User: What surface does this minibinder cover on its target, restriction endonuclease subunit S from Streptomyces?

Target sequence: MGETMTADVPARPLIPQPSPTVSALRQAVGKIMPASLPAFARELEQAVDEAMDPARQVAEFGPLWRFTTRWAVYVQIQRQPQVAARFRELEDLAAELDDREQIFTVTSELGHILDDAFEAIGLRKP

Starting binder: MKKLKDYTVDELKDFLKDLHIAIKKEGGERGVLEFYHIARTLAYKVLDDEEKREKLFKLIDELEKQ

This is the structural model for those sequences.
Amino acid sequence: MGETMTADVPARPLIPQPSPTVSALRQAVGKIMPASLPAFARELEQAVDEAMDPARQVAEFGPLWRFTTRWAVYVQIQRQPQVAARFRELEDLAAELDDREQIFTVTSELGHILDDAFEAIGLRKP
Amino acid sequence: MKKLKDYTVDELKDFLKDLHIAIKKEGGERGVLEFYHIARTLAYKVLDDEEKREKLFKLIDELEKQ
């Protein structure tokens, strides 16, 4: 908080955080990261197939809840342009590094961004 | 040392297993979510072939079941 604040960069999110439902998340992805729609669709199909596995009892809708949680977190990151830009920088850096310790350090920072997004959407429960 | 882009699929699988262990130690209850996002991100960044990515996605799914 000792740093002078720069006020000339828009800090507003691109969209409000959507409800963590499949339809609201799909609409959000289509608006702000349409290139991710194929991945969204594929992961939804995987979550449905796992949820409908005959060997699994219907207790918690775990696969679908995990799917919506992951995409809600990703939308929370991507709707914030500065956070999304930093996340992308770290992704790019991890792919270019040639030292395991440095890659692990970068993935730890990615983890912090994911943690912050997770806390912000309020889905973490005991 | 080499870049992840230069890893074979088998080498990348071994790297992801090590990453999974490291994230799980630090992340506790969140480690599975973090591992999933990071591992898929790396697969898209370092592999240009859908068949190779699908092999990694199968491993990622197996590790999440643990």

Expert: It covers a mostly helical surface, where the target's hydrophobic Ile103, Phe104, Leu114 and Phe118 lie among charged residues such as Arg70, Glu91 and Asp115. All structures and binding effects here are computed, and none has been tested experimentally. Each variant is compared with the reference, the best design so far.

User: What does Leu42 to Tyr do in the binder's second helix?

Expert: Leu42 only grazes target Ala94. The variant is predicted to bind much more weakly. It has no reliable modelled pose, but there may be too little room here for an aromatic ring.

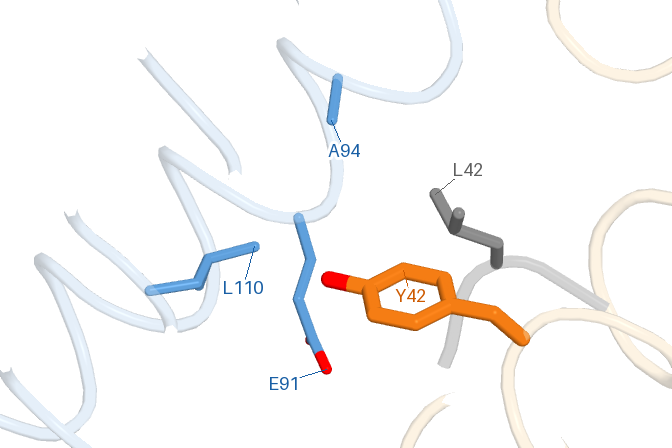
Leu42 to Tyr near target Glu91, Ala94 and Leu110, with the old side chain gray, the new one orange and target residues blue. Throughout, dashed lines are the polar contacts of just the one model drawn; some don't hold up in repeat predictions, and the text doesn't count them.

User: And Leu33 to Ile, in the same helix?

Expert: Leu33 rests against target Phe118. Predicted binding is about the same, so leucine stays. Isoleucine keeps that contact, and binder His37 gains one with target Tyr74. Either hydrophobic shape seems to fit.

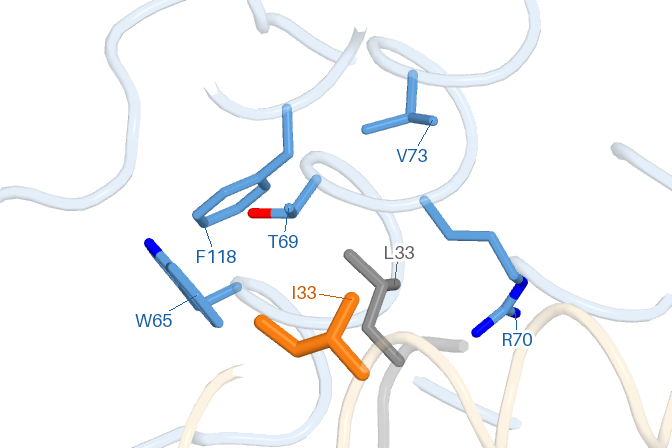
Leu33 to Ile near target Trp65, Thr69 and Phe118.

User: What about Tyr36 to Arg, a turn further along?

Expert: Tyr36 lies against target Arg70. Predicted binding is weaker with arginine. The pose is uncertain, though placing a positive charge beside Arg70 plausibly causes repulsion.

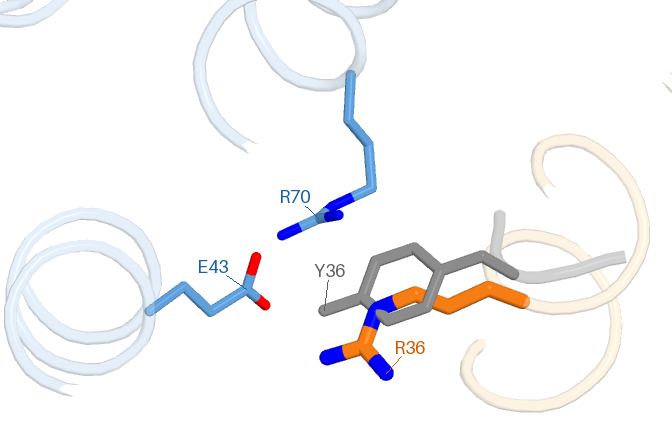
Tyr36 to Arg near target Glu43 and Arg70.

User: How does Lys45 to Tyr fare?

Expert: Lys45, late in the second helix, touches target Glu91 and forms a salt bridge with Asp92. This variant is predicted to bind far more weakly. Its contacts cannot be assigned, but a neutral ring probably suits this acidic patch poorly.

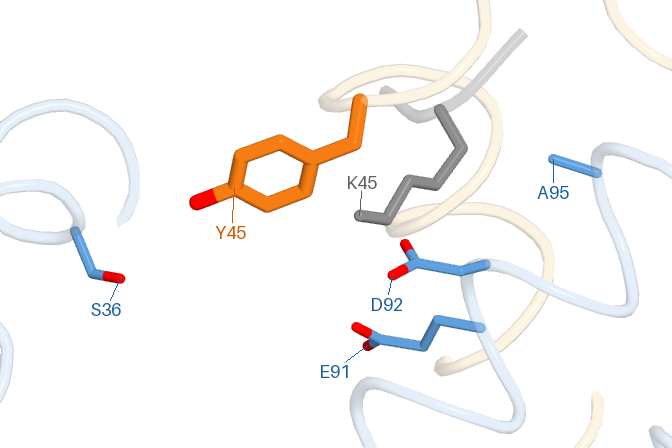
Lys45 to Tyr, overlaid on the reference pose, near target Glu91, Asp92 and Ala95.

User: What happens with Arg30 to Glu?

Expert: Arg30, early in that helix, pairs with target Asp115 and Glu119. The substitution gives weaker predicted binding and no dependable pose. Reversing the charge likely turns attraction into repulsion.

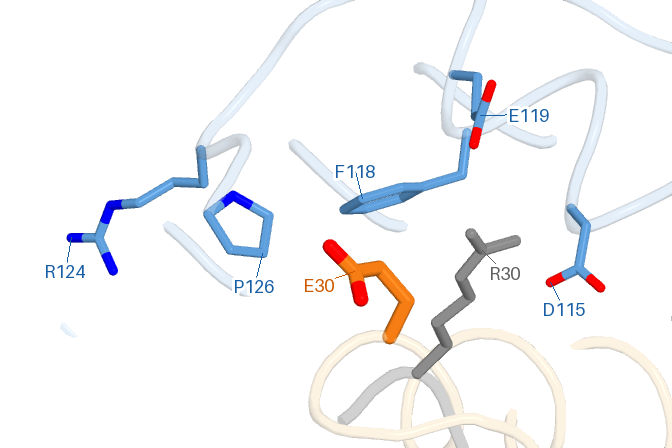
Arg30 to Glu near target Asp115, Phe118 and Glu119.

User: And Arg30 to Tyr?

Expert: This replaces the same partner of target Asp115 and Glu119. Predicted binding is much weaker, with the pose unresolved. Losing the positive charge may hurt both variants, and the rigid ring may add a problem of fit.

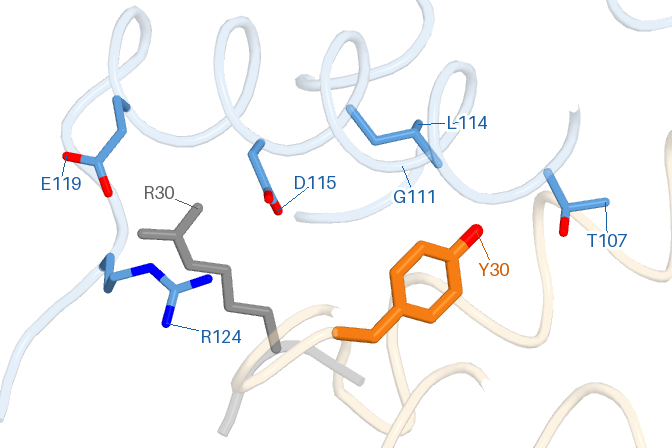
Arg30 to Tyr, overlaid on the reference pose, near target Leu114, Asp115 and Glu119.

User: What does Phe15 to Trp do in the first helix?

Expert: Phe15 nestles against target Ile103 and Phe104. With tryptophan, the binder is predicted to bind much more weakly. No trustworthy pose emerges, but the larger ring may overfill this hydrophobic site.

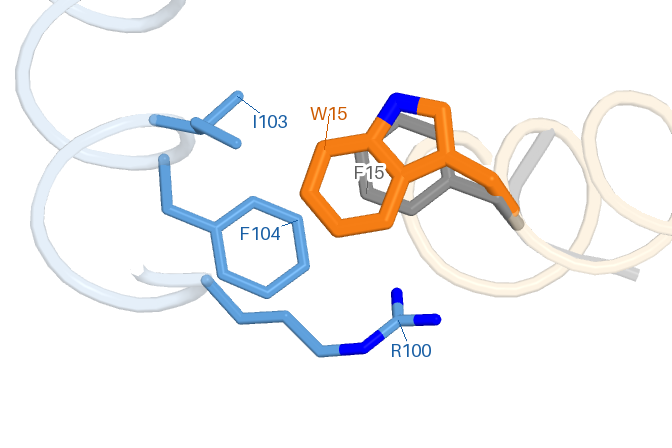
Phe15 to Trp near target Arg100, Ile103 and Phe104.

User: What about Arg40 to Asn?

Expert: Arg40 makes a salt bridge from the second helix to target Glu43. Predicted binding is weaker. A short, neutral asparagine cannot make that pairing, although without a clear pose the cause stays uncertain.

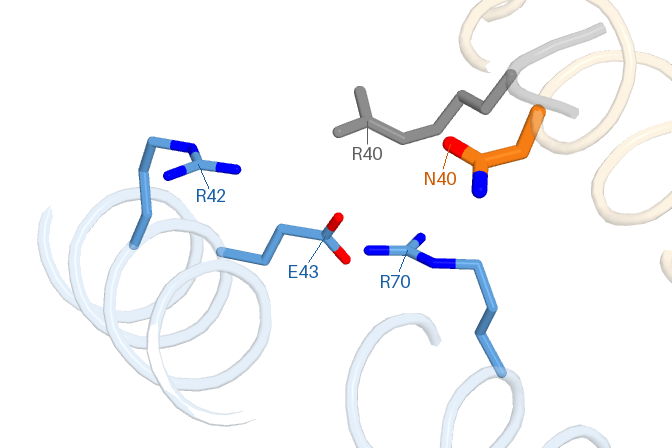
Arg40 to Asn near target Arg42, Glu43 and Arg70.

User: And Asp18 to Glu?

Expert: Asp18, in the first helix, leans on target Arg100 and pairs with its charge. Predicted binding hardly changes. Glutamate keeps the salt bridge without the packing, suggesting that charge matters more than length.

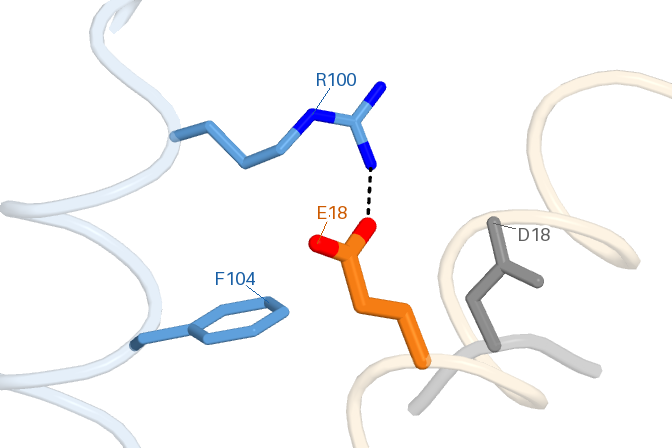
Asp18 to Glu near target Arg100 and Phe104.

User: How does Lys45 to Arg compare?

Expert: Lys45 contacts target Glu91 and Asp92. The variant is predicted to bind about as tightly, so the start remains the reference. Arginine preserves the Asp92 salt bridge, which tyrosine cannot form, pointing to a need for positive charge. Elsewhere, binder Arg30 loses its bridge to target Glu119, and binder Lys65 approaches the similarly charged target Arg56.

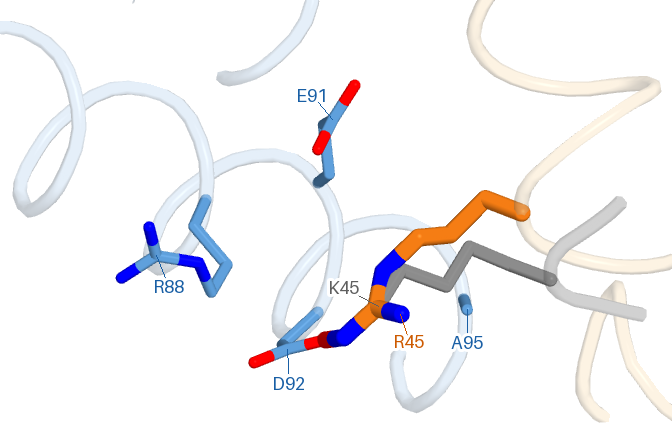
Lys45 to Arg near target Arg88, Glu91 and Asp92.

User: What happens with Tyr36 to Ser?

Expert: The Tyr36 ring sits against target Arg70. This variant is predicted to bind much more tightly and becomes the reference. Serine hydrogen bonds to Arg70, and binder Arg30, Leu33 and His37 gain contacts with target Phe118, Arg66 and Tyr74, respectively. A small side chain may let the helix settle better than tyrosine or arginine does. Binder His37 leaves target Arg70, and binder Arg40 loses its bridge to target Glu43, so that bridge appears dispensable here.

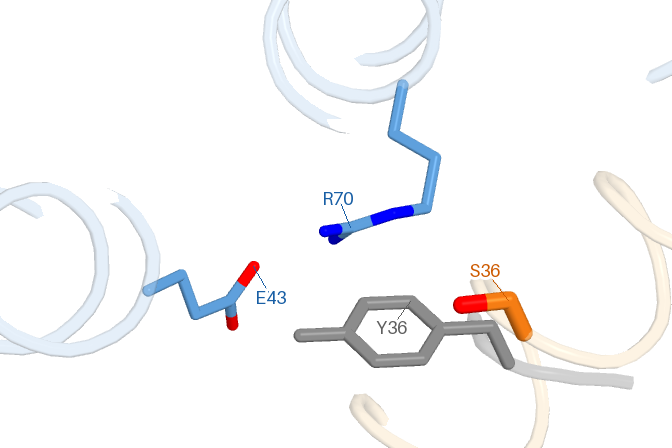
Tyr36 to Ser near target Glu43 and Arg70.

User: And Met1 to Tyr, in the binder's opening loop?

Expert: Met1 now just brushes target Asp98. Predicted binding is essentially unchanged, and methionine stays. Tyrosine only skims Asp98 and Asp99. Binder Lys2 gains a backbone hydrogen bond to target Asp98, perhaps offset as binder Lys5 and His37 lose contacts with target Glu96 and Phe87, respectively.

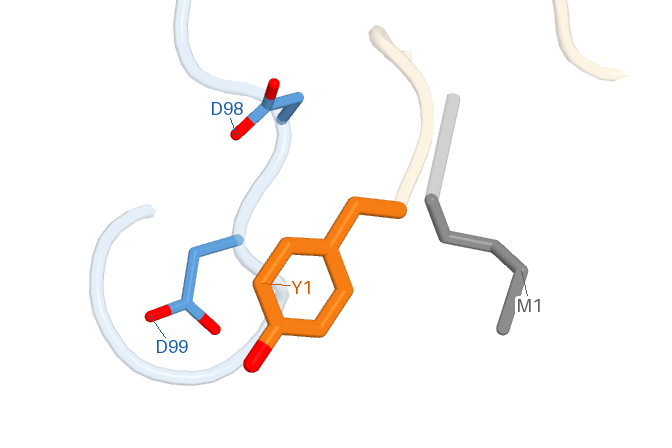
Met1 to Tyr near target Asp98 and Asp99.

User: What about Arg30 to Lys?

Expert: In this reference, Arg30 bridges to target Asp115 and touches Phe118 and Lys125, with a backbone hydrogen bond to the latter. Predicted binding stays level, so the reference stands. Of those contacts, lysine keeps only the salt bridge, and binder His37 leaves target Phe87. Alongside the glutamate and tyrosine variants, this suggests that positive charge is the main requirement.

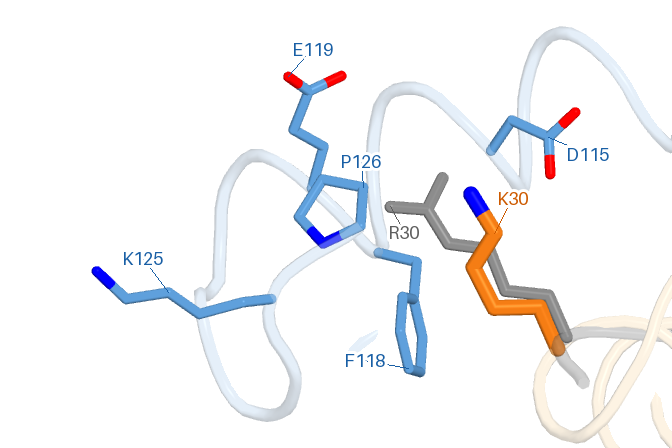
Arg30 to Lys near target Asp115, Phe118 and Lys125.

User: What does Thr41 to Arg do?

Expert: Thr41, in the second helix, touches target Glu91. Predicted binding is stronger, and this variant becomes the reference. Arginine forms a salt bridge with Glu91 and lies along target Tyr74, hydrogen bonding to it. Its reach and charge probably explain the gain. Contacts also shift elsewhere: binder Glu26 gains a hydrogen bond to target Ser108, for example, while binder Lys5 loses its bridge to target Glu96.

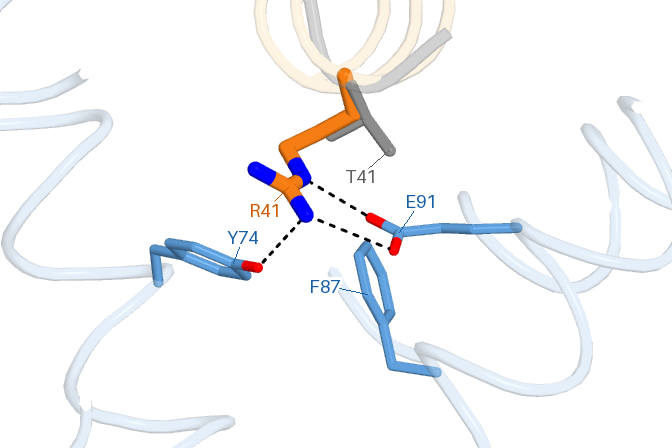
Thr41 to Arg near target Tyr74, Phe87 and Glu91.

User: And His37 to Ile, a turn earlier?

Expert: His37 contacts target Tyr74, Phe87 and Leu114. The variant is predicted to bind more tightly and takes over as the reference. Isoleucine keeps Leu114 and now meets target Arg70 and Val73, while binder Glu50 loses its packing against target Arg42. A branched hydrocarbon likely suits the valine and leucine surface better than polar histidine does.

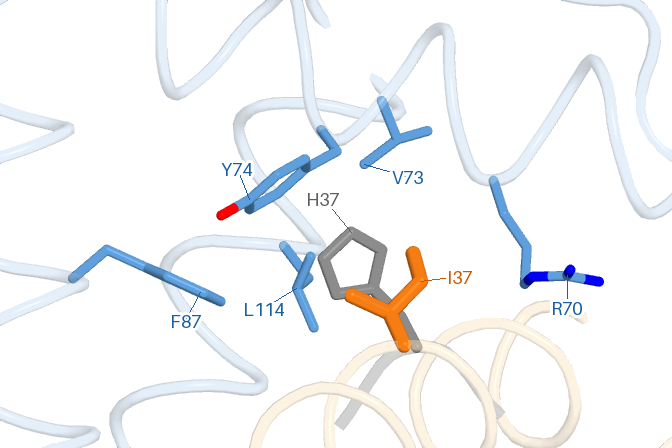
His37 to Ile near target Arg70, Val73, Tyr74 and Leu114.

User: How does Ala22 to Ile fare?

Expert: Ala22, in the first helix, sits against target Phe104. Predicted binding is much the same, so alanine is retained. Isoleucine touches the same ring, and its extra bulk apparently finds no further partner.

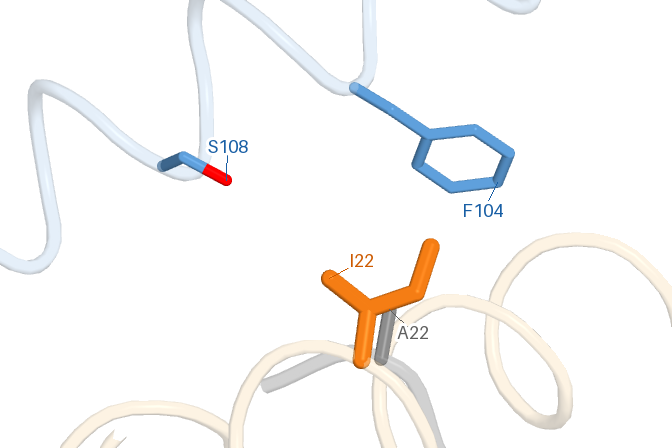
Ala22 to Ile near target Phe104 and Ser108.

User: What about Lys25 to Glu?

Expert: Lys25, also in the first helix, has no consistent contact with the target. The substitution leaves predicted binding about where it is and is not kept. Glutamate finds no partner either, which probably explains why the charge reversal is tolerated.

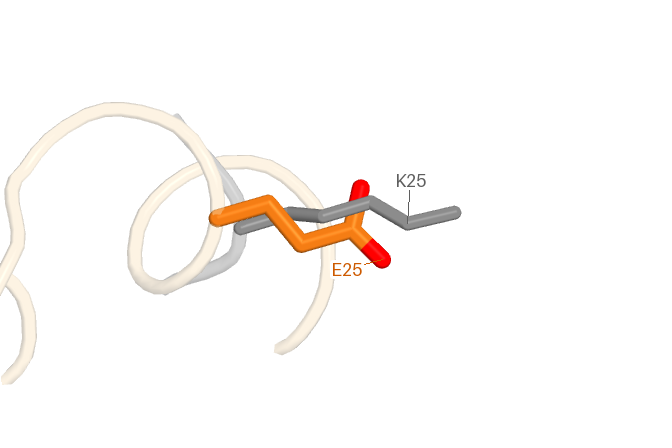
Lys25 to Glu, with no target residue near enough to draw.

User: Which design is best overall?

Expert: The one combining Tyr36 to Ser, Thr41 to Arg and His37 to Ile. It is predicted to bind much more tightly than the start, and its interface is modelled with confidence.

Its sequence: MKKLKDYTVDELKDFLKDLHIAIKKEGGERGVLEFSIIARRLAYKVLDDEEKREKLFKLIDELEKQ

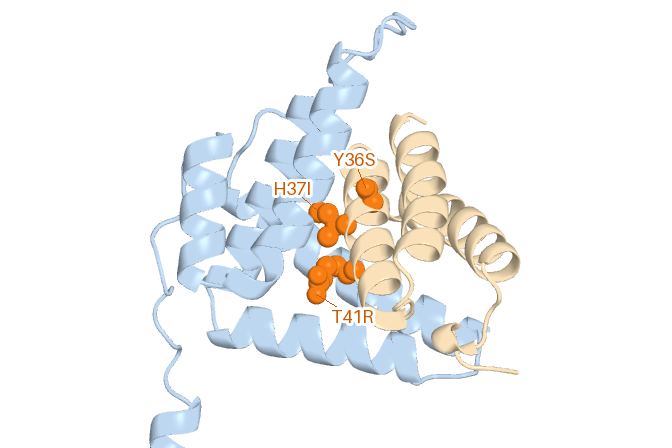
The whole final complex, with the target pale blue, the binder pale orange and the substituted side chains as orange spheres.

User: What does this target want from a binder?

Expert: The predictions favor a hydrophobic center. Binder Phe15, Leu19 and Ala22 gather around target Phe104, while the aliphatic Leu33, Ile37 and Ile38 of the second helix cover the patch containing target Val73, Leu114 and Phe118. Beside them, binder position 36 does best with a small, polar serine.

Around that center, they favor matching charges: arginine at binder position 41 for target Glu91 and Tyr74, lysine or arginine at 45 for target Asp92, and an acidic residue at 18 for target Arg100. Positive residues also fare best at binder positions 30 and 40, although neither keeps its salt bridge in the final model, so contacts do not fully explain that preference.

The predictions argue against tyrosine at binder positions 30, 42 and 45, tryptophan at 15, glutamate at 30, asparagine at 40, and a large side chain at 36, especially a positive one.